# Designing a nanobody against receptor-type tyrosine-protein phosphatase C

The target was a fibronectin type-III domain of human receptor-type tyrosine-protein phosphatase C.

Target sequence: PPSQVWNMTVSMTSDNSMHVKCRPPRDRNGPHERYHLEVEAGNTLVRNESHKNCDFRVKDLQYSTDYTFKAYFHNGDYPGEPFILHHSTSYNS

Starting nanobody, numbered sequentially: QVQLVESGGGLVQSGDSLRLSCTASGRTSGILLMGWYRQAPGKRRELVADITSTGSIIYADSVKGRFTISRDNTKDTVYLQMNSLKPEDTAVYYCNAFNFSERRSYWGKGTQVTVSS

Predicted structure:
């Protein structure tokens, strides 16, 4: 399996939008490069995205809500361990 | 608990076209990504193309402009149109699917494509 992605960041782009980025894993260990992002509120998956680059724009999240962002690399055969960060949205003004 | 069934392989001449198809059955609701990989004798398995349920596509550089991947989400089927085939495209072609809820990949049994000069 690939190693974990690194230098993951989550930053607000609006009160209910996030920009998620990461760096490629040190060891890809396979023929393919896909990055997956899972976004959870509590234990509920609310977003699931797959991109060629570790760069995700997550919009229309609920305001004043705690989210868990899990990013991982997939080499075609196996997913890597997710890098996990927590971030909350702001109040709707 | 996903089964992938490929079809469409065969023996063709250089310059010919083939169309592969792969249908997923079983617990398909979690499938985000489907695609095609190939493995020639003595070589590592390599990506040919993949496509997400929302239409994001990646092609290997060696097939860009010659191969086209498409997907029918209502049938859980992915297609690979292979044009201008070359002897170097000779390989076993494997269908692949990634189920996000399980975080698990599934592979088909493969279909042989042989391109003679």
């Amino acid at each position: 399996p690939p190693s974990q992605v690194w230098n993951m960041t989550v930053s607000m782009t609006s009160d209910n939008s996030m920009h998620v980025k990461c760096r490629p894993p040190r060891d890809r260990n396979g023929p393919h490069e896909r990055y997956h992002l899972e976004v959870e509120a509590g234990n509920t998956l609310v977003r699931n995205e797959s991109h060629k680059n570790c760069d995700f724009r997550v919009k229309d999240l609920q305001y004043s809500t705690d989210y868990t962002f899990k990013a991982y690399f997939h080499n075609g055969d196996y997913p890597g361990e997710p890098f996990i960060l927590h971030h909350s949205t702001s109040y709707n003004s | 608990q996903v089964q992938l069934v490929e079809s469409g392989g065969g023996l063709v001449q250089s310059g010919d076209s083939l169309r592969l198809s792969c249908t997923a059955s079983g617990r398909t609701s979690g499938i985000l990504l489907m695609g095609w990989y190939r493995q020639a004798p003595g070589k590592r398995r390599e990506l040919v193309a993949d496509i997400t349920s929302t239409g994001s596509i990646i092609y290997a550089d060696s097939v860009k402009g010659r191969f086209t991947i498409s997907r029918d989400n209502t049938k859980d089927t992915v297609y690979l149109q292979m044009n201008s085939l070359k002897p170097e495209d000779t390989a076993v072609y494997y269908c692949n699917a990634f189920n996000f809820s399980e975080r698990r990949s599934y592979w088909g049994k493969g279909t042989q494509v042989t391109v003679s000069s």

All structures and binding effects here came from computation, not experiment.

## Design 1: F98A and S105T

In the binder's CDR3 loop, F98 lay against target H36, Y72 and H74, while S105 hydrogen-bonded to target H74 and the D77 backbone. The double variant's predicted grip was looser than before. No reliable pose emerged. Losing the aromatic ring was a plausible cause, though this design did not separate the swaps.

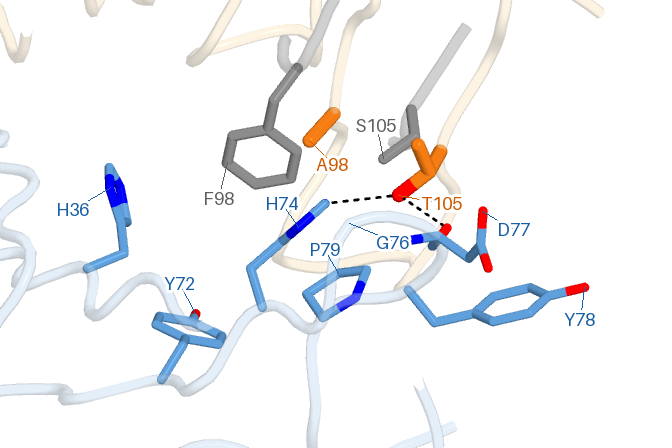
F98A and S105T near target H36, Y72, H74 and D77, with old side chains gray, new ones orange and target residues blue. Each close-up shows one of several predicted models, with close polar atoms joined by dashes; the text counts only contacts that most of the models share.

## Design 2: I57E

Binder I57, in CDR2, only grazed target R34. With I57E, the binder was predicted to bind less tightly. Its placement became uncertain, and so marginal a contact did not explain the loss.

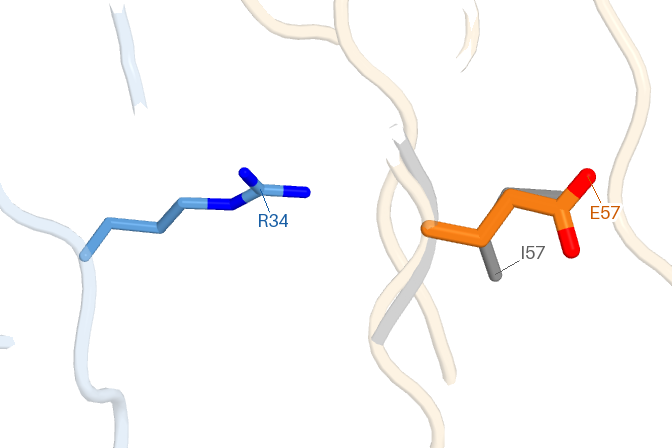
I57E beside target R34.

## Design 3: D50E

Binder D50, in CDR2, formed a hydrogen bond to target H32 and a salt bridge to R34. Computed binding for D50E showed a loss relative to the incumbent, still the starting nanobody. No dependable pose was found. Glutamate kept the charge, so its extra length probably misaligned these bonds.

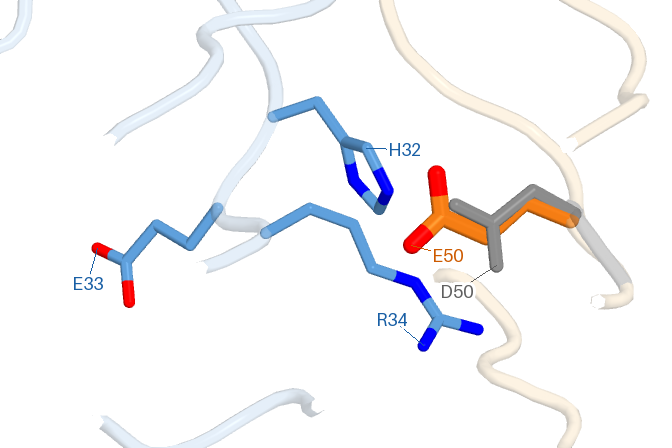
D50E overlaid on the earlier pose, with target H32, E33 and R34.

## Design 4: L33I, T52S and R103Y

Binder L33 (CDR1) rested on target R34, and binder T52 (CDR2) brushed target R34 and S50. Binder R103 (CDR3) paired with target E38, touched Y72 and P82, and approached the like-charged K70. Owing to these swaps, the modelled complex weakened greatly. Its geometry was unresolved, and no single swap could be blamed.

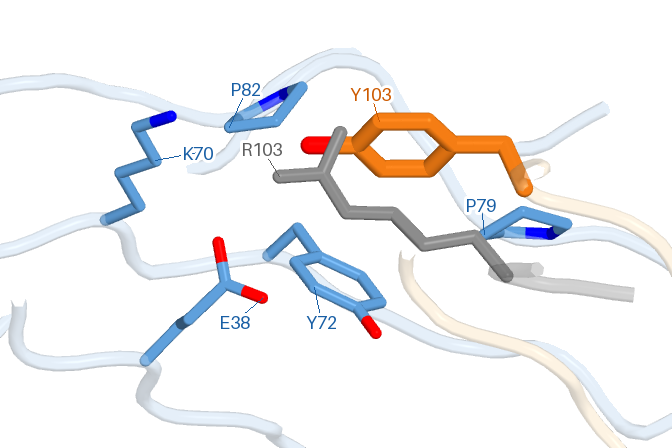
R103Y near target E38, K70, Y72 and P82.

## Design 5: L33D

Aspartate replaced the binder leucine resting on target R34. All told, the variant was predicted to bind far more weakly. It could not be placed reliably. An acid beside arginine might have formed a salt bridge, but leucine's nonpolar contact apparently mattered more.

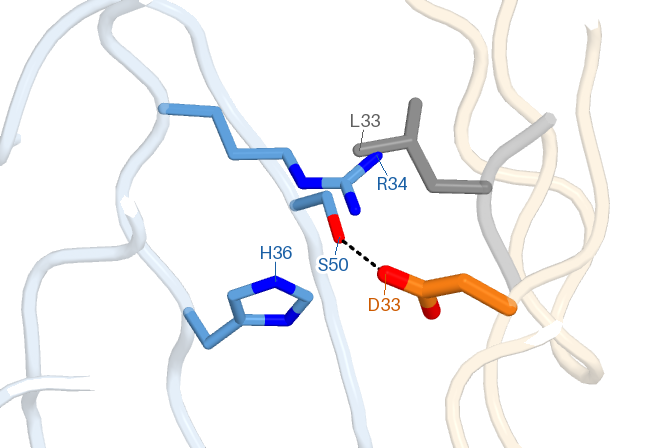
L33D near target R34, H36 and S50.

## Design 6: L33H

The same leucine over target R34 became histidine. Under L33H, predicted affinity went down sharply. No trustworthy pose resulted; a flat, polar ring probably could not reproduce leucine's fit.

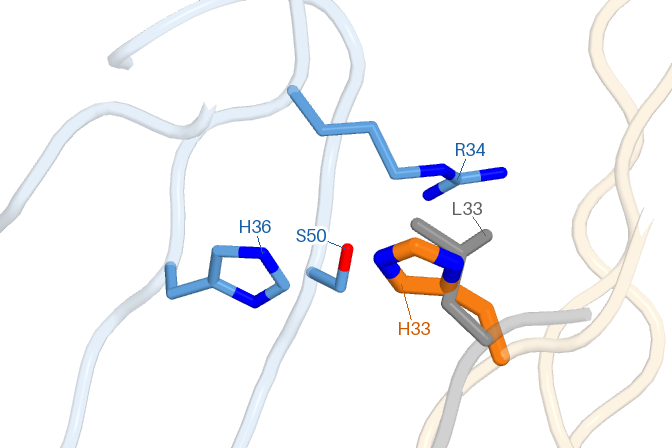
L33H near target R34, H36 and S50.

## Design 7: S56N and R103K

Binder S56, in CDR2, hydrogen-bonded to target R34, while binder R103 bridged to target E38 near the positive K70. This variant's predicted grip was tighter than before, making it the incumbent.

N56 kept the hydrogen bonds. K103 retained target E38 and Y72 but no longer touched P82 or crowded K70, and binder S105 gained a bond to the target G76 backbone. Reduced charge repulsion may have helped, although neither swap was tested alone.

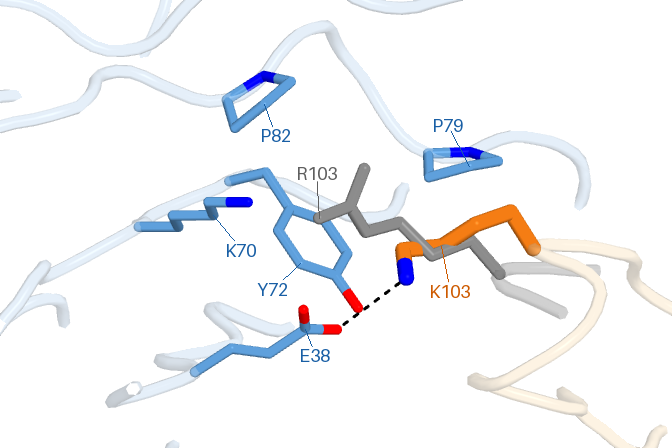
R103K with target E38, K70, Y72 and P82.

## Design 8: I51E and I57E

Both binder isoleucines, in CDR2, made only glancing contact with target R34. With two glutamates there, the binder appeared in the prediction to bind far less tightly. The pose was uncertain and the contacts offered no explanation. Position 51 usually faces a nanobody's core, where a charge could have been disruptive.

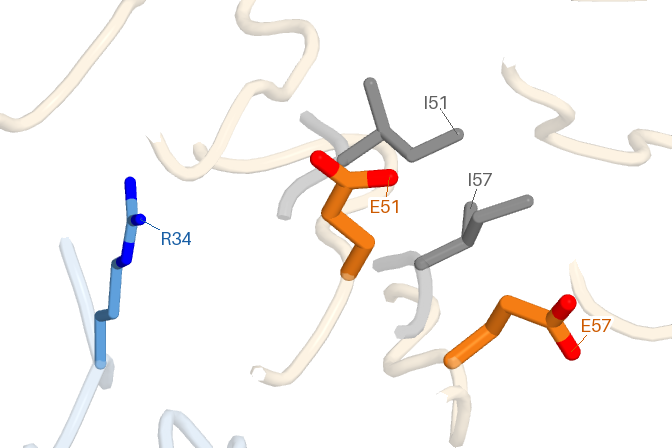
I51E and I57E beside target R34.

## Design 9: I58W

Binder I58, in CDR2, nestled among target H32, R34 and K52. For I58W, computed binding showed a large loss against the incumbent. No convincing pose remained, perhaps because tryptophan was too bulky for that space.

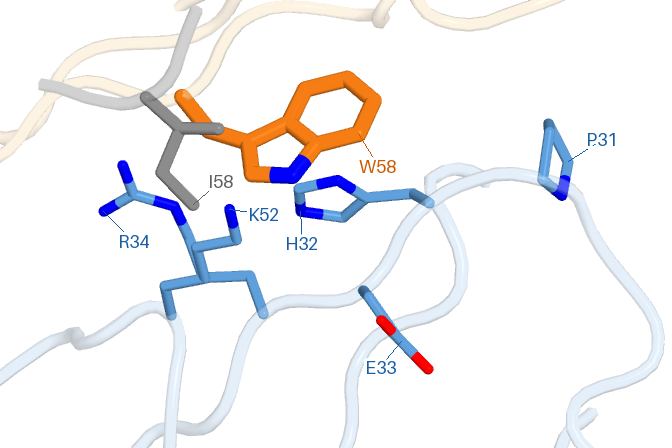
I58W among target H32, R34 and K52.

## Design 10: N56W, K103F and S105K

Binder N56 bonded to target R34, binder K103 to target E38, and binder S105 to target H74, G76 and D77. Owing to the three swaps, the predicted complex weakened severely. New contacts could not be assigned. Replacing three polar partners at once probably cost several bonds, but each swap's share was unknown.

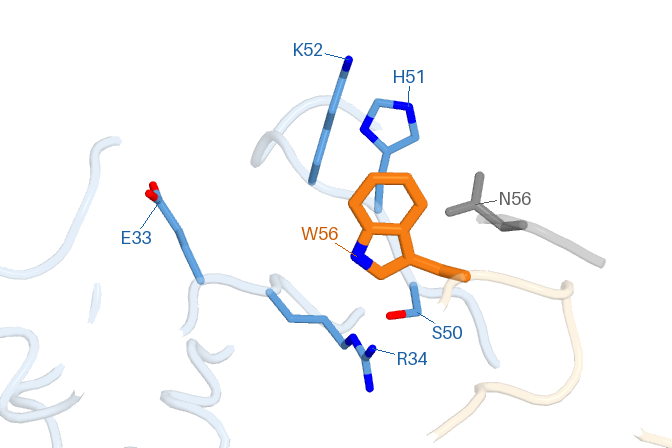
N56W near target E33, R34 and K52.

## Design 11: L32T, F98K and K103W

Binder L32, in CDR1, skimmed target H36, N48 and S50. Binder F98 covered target H36, Y72, H74 and P79, and binder K103 paired with target E38. Overall, the variant was expected to bind much more weakly. It had no reliable pose. Removing both the phenyl ring and the salt bridge was a likely cause.

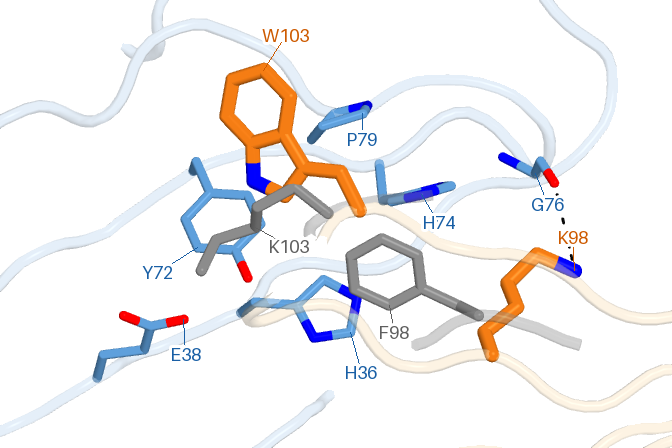
F98K and K103W with target H36, E38, Y72 and H74.

## Design 12: S105T

Binder S105 hydrogen-bonded to target H74 and the backbones of G76 and D77, and leaned on D77. Under S105T alone, predicted affinity went up, giving a new incumbent.

T105 lost the bond to G76 but kept the others and added packing against H74. Threonine's extra methyl group probably improved the fit while its hydroxyl preserved the bonding. This also pointed to F98A as the problem in design 1, although the backgrounds differed.

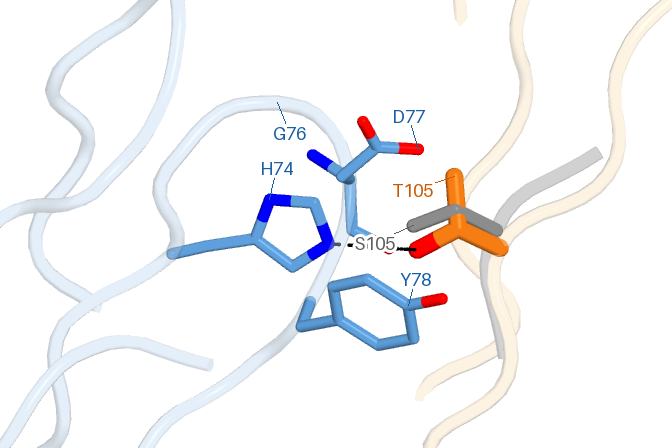
S105T beside target H74, G76 and D77.

## Design 13: F100E

Binder F100, in CDR3, lay against target L45 and N48. The F100E variant's modelled grip was far looser than before. E100 touched and hydrogen-bonded to N48, but lost L45 and sat near target E38. Binder Y37 also lost contact with target P31. Repulsion between the two glutamates likely outweighed the new bond.

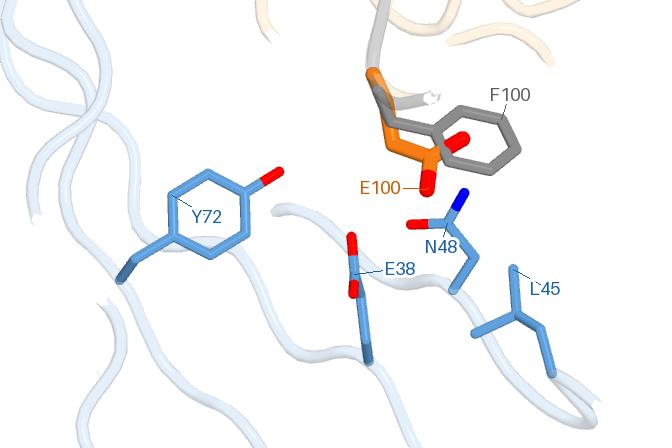
F100E near target E38, L45 and N48.

## Design 14: L32R

Binder L32 made only light contact with target H36, N48 and S50. With L32R, the binder was predicted to hold on far less tightly. No clear pose emerged, and those light contacts did not account for so large an effect.

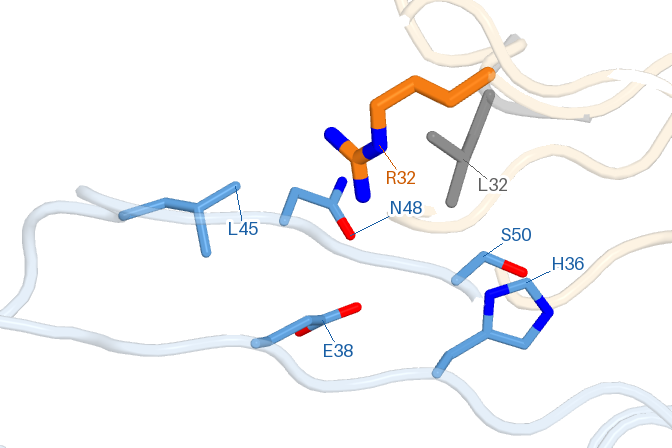
L32R overlaid on the earlier pose, with target H36, N48 and S50.

## Design 15: I51V, I57E and F100S

Binder I51 and I57 grazed target R34, while binder F100 rested on target L45 and N48. Computed binding showed a gain over the incumbent, and all three swaps were carried forward.

V51 and E57 still scarcely reached R34. S100 hydrogen-bonded to N48 without bringing a negative charge toward target E38, which may have distinguished it from glutamate. No swap could be credited individually, and I57E had been unfavorable alone in an earlier background.

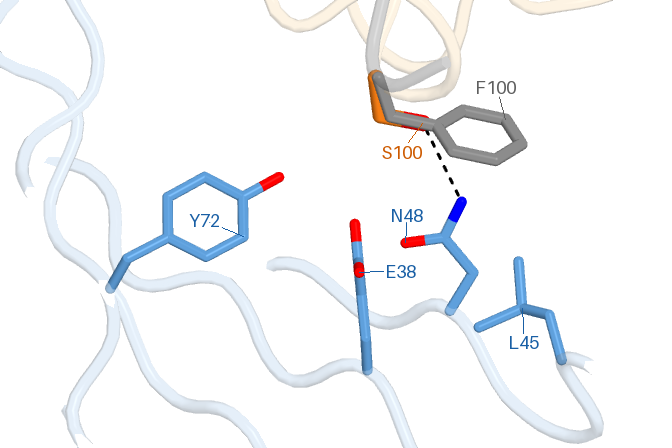
F100S near target E38, L45 and N48.

## Design 16: L33R

Arginine replaced binder L33, which still rested on target R34. Owing to L33R, the modelled complex weakened. The binder adopted a different pose, with R33 bonding to the backbones of target D60 and L61, near the target's like-charged R47. Repulsion from R34 may have disfavored the original arrangement.

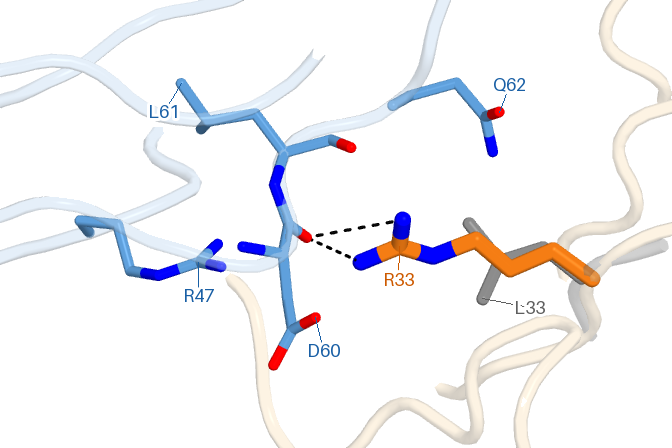
L33R with the old binder overlaid on the new pose, near target R47, D60 and L61.

## Design 17: L33Q and I58D

Binder L33 and I58 both lay against target R34, and I58 also met target H32 and K52. All told, the variant was predicted to bind far more weakly.

Q33 kept contact with R34 and hydrogen-bonded to target H36, but D58 retained only K52. Binder L32 and T52 gained packing, and binder K64 no longer sat near target K52. Losing nonpolar cover around H32 and R34 probably outweighed these benefits, though the swaps were not separated.

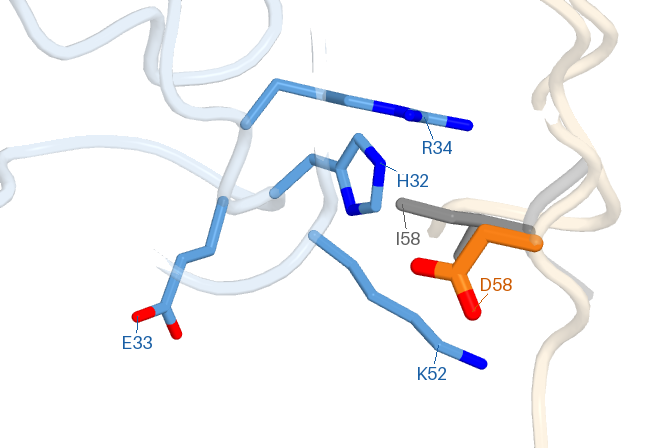
I58D near target H32, R34 and K52.

## The final design

Design 15 was the best overall, with predicted binding far stronger than at the start. It carried I51V, S56N, I57E, F100S, R103K and S105T.

Final sequence: QVQLVESGGGLVQSGDSLRLSCTASGRTSGILLMGWYRQAPGKRRELVADVTSTGNEIYADSVKGRFTISRDNTKDTVYLQMNSLKPEDTAVYYCNAFNSSEKRTYWGKGTQVTVSS

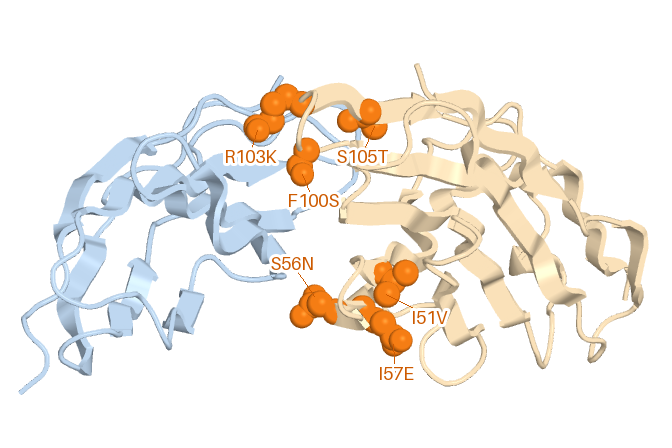
The final complex, with the target pale blue, the binder pale orange and side chains that differ from the start as orange spheres.

## What this target wanted

Around target H32 and R34, the predictions favored a short acid at binder position 50, a hydrogen-bonding residue such as asparagine at 56, leucine at 33 and isoleucine at 58. Every design that replaced L33 or I58 fared worse.

In CDR3, they favored phenylalanine at 98 against target H36, Y72 and H74, and threonine at 105 against target H74 and D77. Lysine at 103, facing target E38, and serine at 100, facing target N48, were supported only in combination with other swaps. Binder Y37, L47, N96 and W107 also made contacts but were never varied.

The predictions argued against lengthening binder D50, placing polar or charged groups at 33, enlarging 58, or putting arginine at 32 or glutamate at 100. They generally favored modest changes that preserved existing bonds and avoided new like-charge pairs.